The target is a bacterial cysteine-rich domain-containing protein, possibly just one domain of it. The site combines a short strand with the helices and loops around it, offering both nonpolar side chains and exposed backbone.

The target's sequence: MRAHLFIPCLVEDCQPEAAEAVAEVLERLDVEVRHPAGQTCCGQLAYKTGDIKNARRLAARYLDVFAEPGPVVCPSGSCVKMVHTYPELFAPGEPEHARAVDLAARTFEFCAFVVGLPGWADIGARLDIRVCYHGSCQLQGLPGVDAPRELLRGVRGLTLLEAERPDRCCGFGGVFSLQFSAVSEALAEDKCREILALDPDVLVSAEPSCLMNISGRLARLGRPLPALHVAQVLAAGMRKETPSWK

The binder is a nanobody, numbered sequentially rather than by an antibody scheme, and starts as: QVQLQESGGGLVQAGGSLRLSCAASEHYKYIQAVGWFRQAPGKEREFVAAINLYINTTYYADSVKGRFTISRDNAKRTQYLQMSSLKPEDTAVYYCAAVHIALDVEDEEEYEYWGQGTQVTVSS

The two are predicted to dock like this:
Amino acid sequence: MRAHLFIPCLVEDCQPEAAEAVAEVLERLDVEVRHPAGQTCCGQLAYKTGDIKNARRLAARYLDVFAEPGPVVCPSGSCVKMVHTYPELFAPGEPEHARAVDLAARTFEFCAFVVGLPGWADIGARLDIRVCYHGSCQLQGLPGVDAPRELLRGVRGLTLLEAERPDRCCGFGGVFSLQFSAVSEALAEDKCREILALDPDVLVSAEPSCLMNISGRLARLGRPLPALHVAQVLAAGMRKETPSWK
Amino acid sequence: QVQLQESGGGLVQAGGSLRLSCAASEHYKYIQAVGWFRQAPGKEREFVAAINLYINTTYYADSVKGRFTISRDNAKRTQYLQMSSLKPEDTAVYYCAAVHIALDVEDEEEYEYWGQGTQVTVSS
């Protein structure tokens, strides 16, 4: 099986190790990976702010980037949801509509893709680490919302910790944080207090934007905590090596 | 391991209705496509209906459009085929199917889990 990597701009710019880990995990599960050139932005910000002309332009770009057949795998639930919205950006009579339907049907969030692959259960990952998992509000509504937890539980020696409200919003959501900065900051602070009370070794999420927001806030509070994508924990577990963020 | 079991088949008069159900074992997780296929005596198995659960989109064979409705109750892990305006041509063994990932939900070769089938007979 060959998969095309959809690397969100946030991951490419701020979390390149997450992209590398996605590729490594897929390859260890016998998925051949391709990284199509010309990836820019999924169009989520433009869409959510009502700039439909630019949302359509960015979507059309991605129809070209991912024109080759095969699954498209993305380590961000919010970008996946945006791609699933692409068919709505084009009228059924437009040539882009059928291509948007095709791309939406084969675009998957990373954890939801991996959890059902043959050989996942037998991968033998091990990592002695205390993980605080943050369930992103951006994963709600996608199939496999619990896939990140199942993947993490498959890592032997891993202690999985969650706040009392594990799916509580992190206060970062692109447009939301730009339009409601006071509310966004308060939500992020509440989440940080919940995480620190668990005394974890690392913060883990399947949503890169939540990782950036929470880790940035922890650093500003003087309590920095390593923050990893689920893929990075899985890759480290498969190597049986503590990640070198320390 | 996923096991699927169909129910609701039987004998019905032309113009009548039936609802087929497909229940999964308790290990039925992370399914992102579900479908119904049918096989009439002496014919190849053919696509009837499917849902891509990941994008919440339904698909129907031309022969059943407007008469059949596929649905799923995610909480019960049960899929349904509501059949109405039944014709003698709809007589077949109906199979439910499911898979983790399907790039072409109409292609039976993409489906990983299959039920044993339930007979639907439509009399004139």

All structures and binding outcomes here are a model's predictions, not measurements.

At the start, the binder's CDR1 reaches target Glu150 with Lys29 and Tyr30. CDR2 sets Tyr54 and Ile55 around target His84, while CDR3 spreads His100, Ile101 and Leu103 between target Phe113 and the Gly70–Pro71 loop. Every swap is in the binder.

The first design pairs Asn56→Asp with His100→Arg and is far less likely to bind, by the model. Asn56 has no lasting target contact, whereas His100 hydrogen-bonds to the backbone of target Ala112 and Phe113 and rests against Gly116. The model cannot place the variant reliably, so losing the histidine is only the likelier cause.

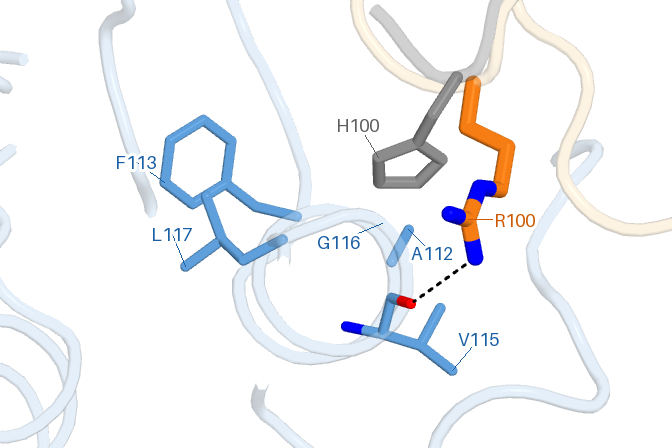
His100→Arg beside target Ala112, Phe113 and Gly116, with the old side chain gray, the new one orange and target residues blue. The close-ups each come from a single predicted structure, whose polar contacts are dashed; the text goes by what most predictions agree on, which may be fewer bonds.

Ile55→Tyr, in CDR2, makes binding more likely in the model and becomes the running best. Both side chains lie against the target's helical His84, Ala104 and Ala105, so no new partner explains the gain. The broader ring may simply cover that patch better.

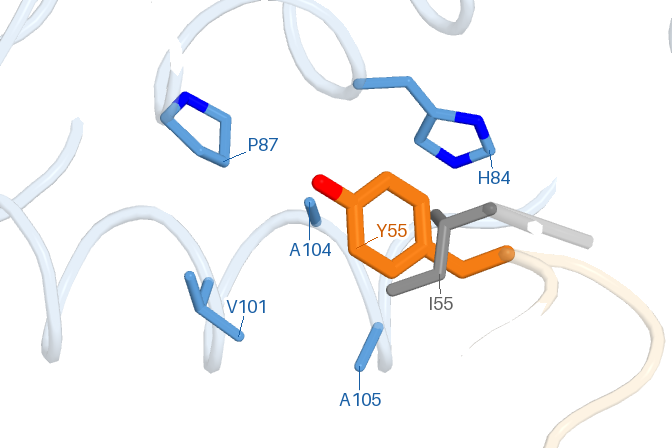
Ile55→Tyr among target His84, Ala104 and Ala105.

With Leu103→Ser added in CDR3, the model finds binding far more likely, and the serine is carried forward. Leucine touches target Gly70 and Pro71; serine keeps both and also meets Arg106. A small polar side chain plausibly lets CDR3 settle closer to this target loop.

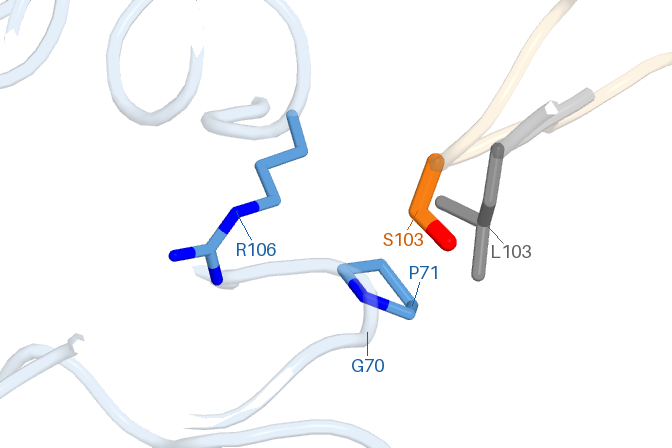
Leu103→Ser next to target Gly70, Pro71 and Arg106.

Gln32→Leu with Ile101→Phe gives a design less likely to bind than the running best, by the model. In CDR1, leucine trades a glancing contact with target Ala112 for one with Phe108. Phe101 keeps isoleucine's target partners, Pro71, Phe108 and Phe113, and adds Met1, but the binder's Ser103 loses its contacts. The larger ring may be displacing CDR3.

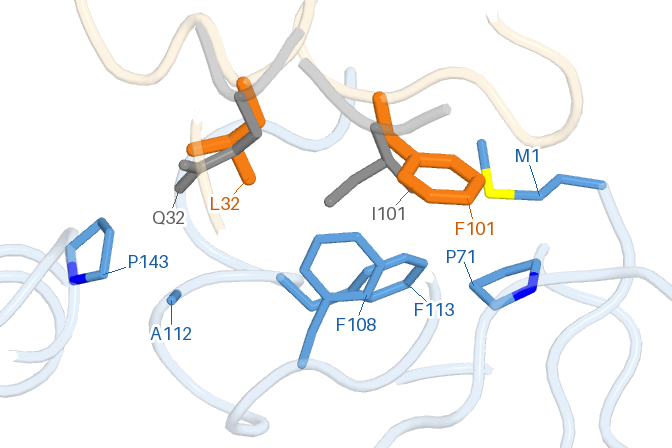
Gln32→Leu and Ile101→Phe with target Met1, Pro71, Phe108 and Phe113.

Ile101→Phe alone also lowers the predicted likelihood of binding. Here the ring stays against target Phe108 and Phe113 and picks up Ala112, but leaves Pro71. Both residues are hydrophobic, so this patch seems to prefer isoleucine's compact, branched shape.

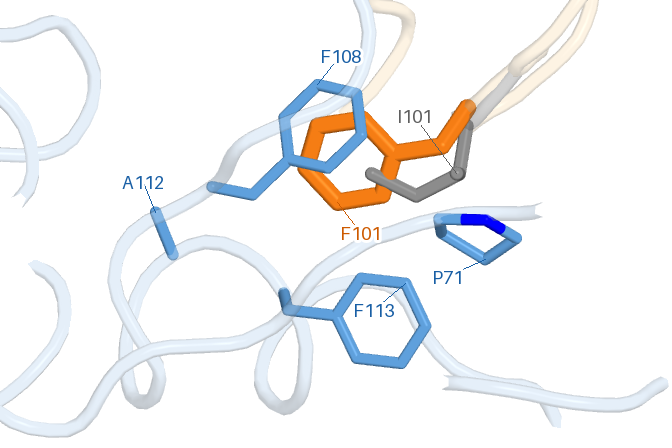
Ile101→Phe amid target Pro71, Phe108, Ala112 and Phe113.

Ser103→Asp leaves the nanobody far less likely to bind, according to the model. Aspartate hydrogen-bonds to the backbone of target Gly70 but gives up Pro71 and Arg106, forming no salt bridge with the arginine. The new bond probably cannot repay the lost fit and the cost of partly burying a charge.

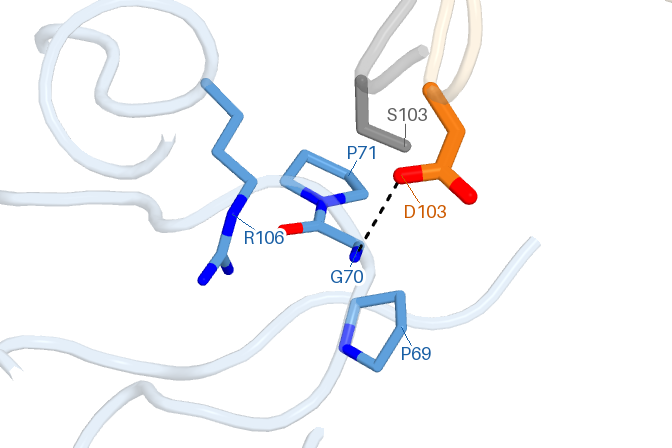
Ser103→Asp by target Gly70, Pro71 and Arg106.

After Tyr54→Phe, in CDR2, modelled binding is far less likely. Tyrosine nestles among target His84, Phe108 and Pro143 and hydrogen-bonds to the backbone of Glu109, on the strand. The variant finds no dependable placement. Since the swap removes only a hydroxyl, that bond looks like an anchor.

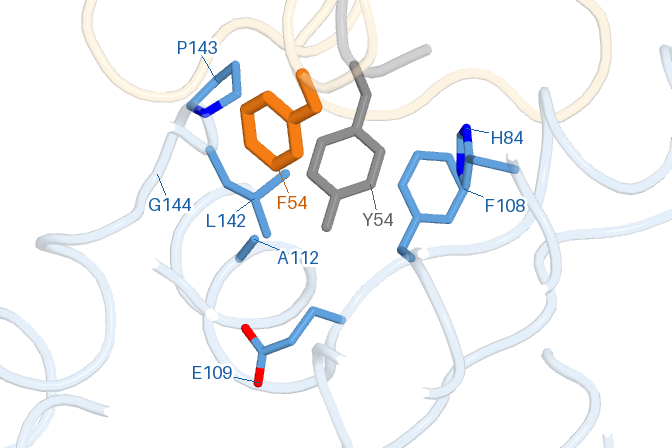
Tyr54→Phe with target His84, Phe108, Glu109 and Pro143.

The CDR1 swaps Tyr30→His and Gln32→Leu together make a design more likely to bind, by the model, and both join Tyr55 and Ser103 in the running best. Histidine preserves tyrosine's hydrogen bond to target Glu150 and its contacts with Val115 and Gly116, using a smaller ring. Leucine leans on target Phe108, where glutamine only grazed Ala112. In CDR3, His100 now reaches target Leu117 and Ile101 reaches target Met1, suggesting a snugger fit overall, though neither swap can claim it alone.

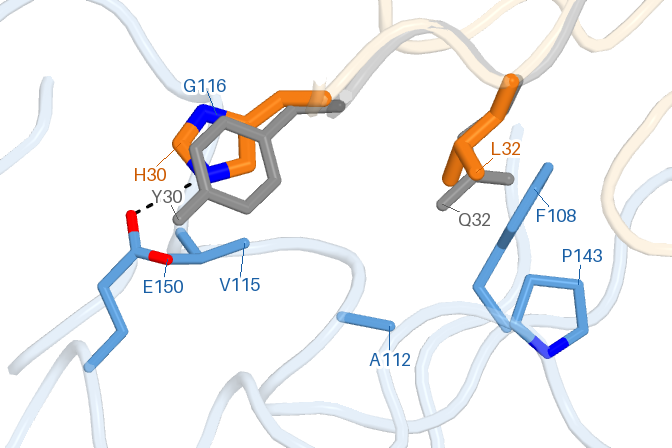
Tyr30→His and Gln32→Leu near target Phe108, Val115, Gly116 and Glu150.

Combining Tyr55→Ile with His100→Arg makes predicted binding far less likely. In the running best, Tyr55 hydrogen-bonds to the backbone of target His84; isoleucine loses that bond and the contact with Ala104. His100 bonds to the backbone of target Ala112, Phe113 and Gly116, of which arginine retains only Gly116. The binder's Ile101 also slips off target Pro71. Both swaps probably contribute, with long, flexible arginine a poor substitute for a compact ring at the end of a helix.

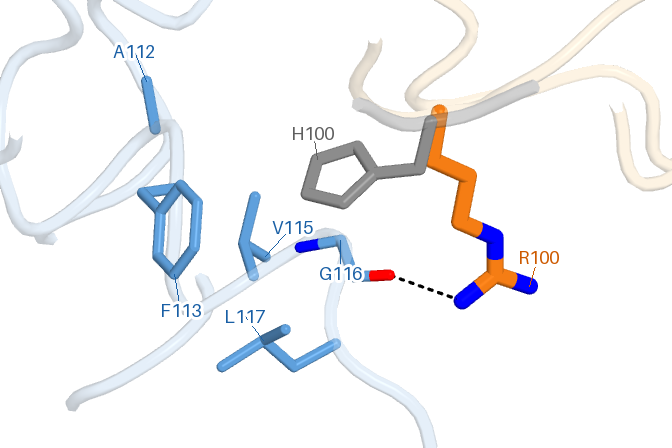
His100→Arg against target Ala112, Phe113, Gly116 and Leu117.

Asn56→Asp by itself leaves the design about as likely to bind, by the model, and the running best keeps asparagine. Neither residue engages the target consistently. This points to His100→Arg as the trouble in the first design, although the background has since changed.

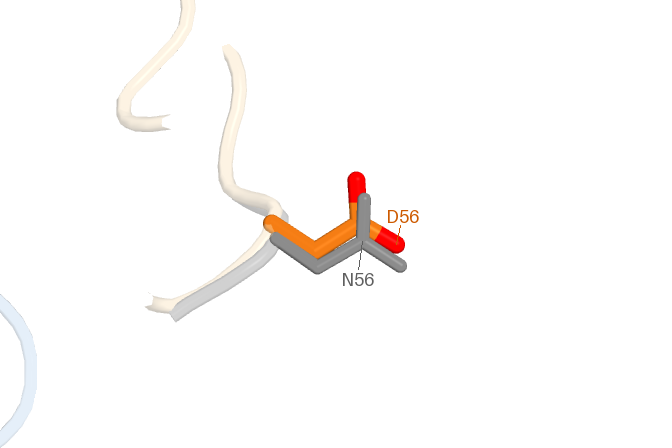
Asn56→Asp, with no target residue close enough to draw.

A design with Asn52→Leu and Tyr54→Phe, both in CDR2, comes out far less likely to bind in the model. Asn52 hydrogen-bonds to the backbone of target Ala105, which leucine merely brushes. Phe54 gains contacts with target Thr107 and Leu142 but loses the bond to Glu109, and CDR3 loosens too. Extra nonpolar contact apparently cannot replace these backbone hydrogen bonds.

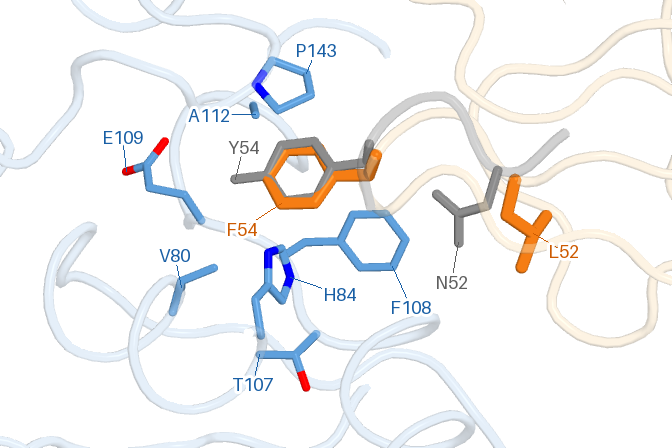
Asn52→Leu and Tyr54→Phe around target His84, Thr107, Phe108 and Glu109.

Ser103→Phe reduces the computed chance of binding. The ring shifts to target Pro69 and Gly70, away from Pro71 and Arg106, and the binder's Ile101 loses target Met1 and Pro71. Bulk here seems to push the neighboring part of CDR3 out of place.

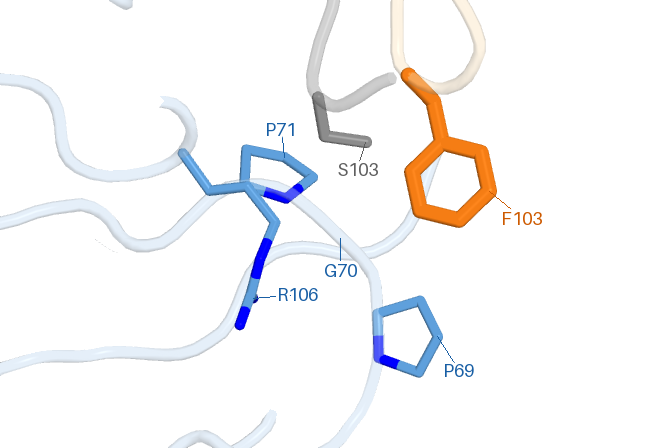
Ser103→Phe alongside target Pro69, Gly70, Pro71 and Arg106.

With Leu32→Asn, the modelled likelihood of binding is essentially unchanged, and leucine stays. Asparagine gives up target Phe108 and only skims Ala112 and Pro143. Leucine's contact therefore appears dispensable, which hints that His30 matters more in the earlier CDR1 pair.

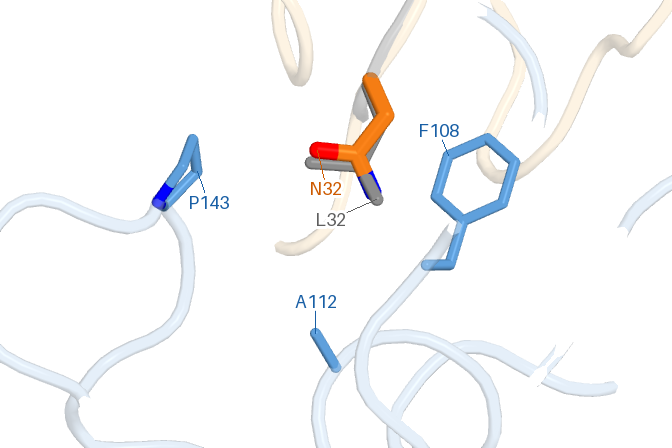
Leu32→Asn near target Phe108, Ala112 and Pro143.

Leu32→Gln and Ser103→Leu, both returns to starting residues, yield a design the model rates far less likely to bind. Glutamine keeps target Phe108 and hydrogen-bonds to the backbone of Ala112, while the binder's His100 loses its own bond there. Leu103 lacks serine's contact with target Arg106, and Ile101 parts from target Pro71. Given the earlier single swaps, position 103 is the likelier cause.

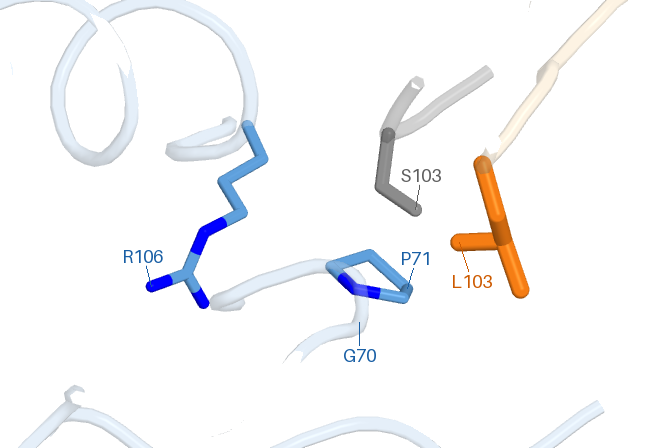
Ser103→Leu beside target Gly70, Pro71 and Arg106.

For His30→Val with Ile101→Met, binding is far less likely, by the model. Valine's side chain cannot reproduce histidine's hydrogen bond to target Glu150, and flexible methionine may fit less well than isoleucine among target Met1, Pro71, Phe108 and Phe113. No trustworthy complex emerges, so the two effects cannot be separated.

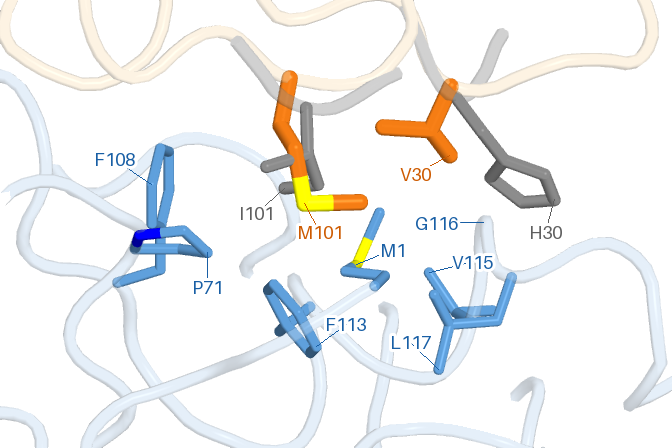
His30→Val and Ile101→Met with target Pro71, Phe108, Phe113 and Val115.

The best design overall carries Tyr30→His, Gln32→Leu, Ile55→Tyr and Leu103→Ser. By the model, it is far more likely to bind than the start, and its interface is confidently predicted.

Its sequence: QVQLQESGGGLVQAGGSLRLSCAASEHYKHILAVGWFRQAPGKEREFVAAINLYYNTTYYADSVKGRFTISRDNAKRTQYLQMSSLKPEDTAVYYCAAVHIASDVEDEEEYEYWGQGTQVTVSS

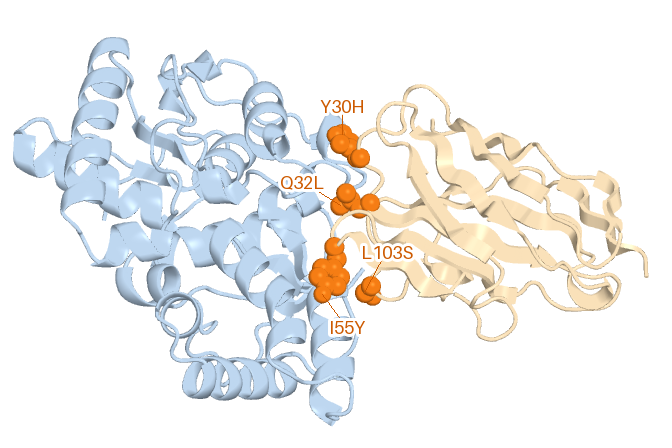
The whole final complex, with the target pale blue, the binder pale orange and side chains that differ from the start as orange spheres.

For this target, the predictions favor a binder that hydrogen-bonds to exposed backbone around a closely fitted nonpolar patch. In CDR2, that means Tyr54 with its hydroxyl for target Glu109, Tyr55 covering target His84, Ala104 and Ala105, and probably Asn52 for the Ala105 backbone. In CDR3, it means histidine at 100 for the target backbone from Ala112 to Gly116, branched isoleucine at 101 for target Phe108 and Phe113, and small, neutral serine at 103 beside target Pro71 and Arg106. CDR1 holds target Glu150 through a salt bridge from Lys29 and a hydrogen bond from His30, while positions 32 and 56 appear more tolerant. The predictions disfavor bulk or negative charge at 103, phenylalanine at 101, probably arginine at 100, and losing the hydroxyl at 54, even in exchange for more nonpolar contact.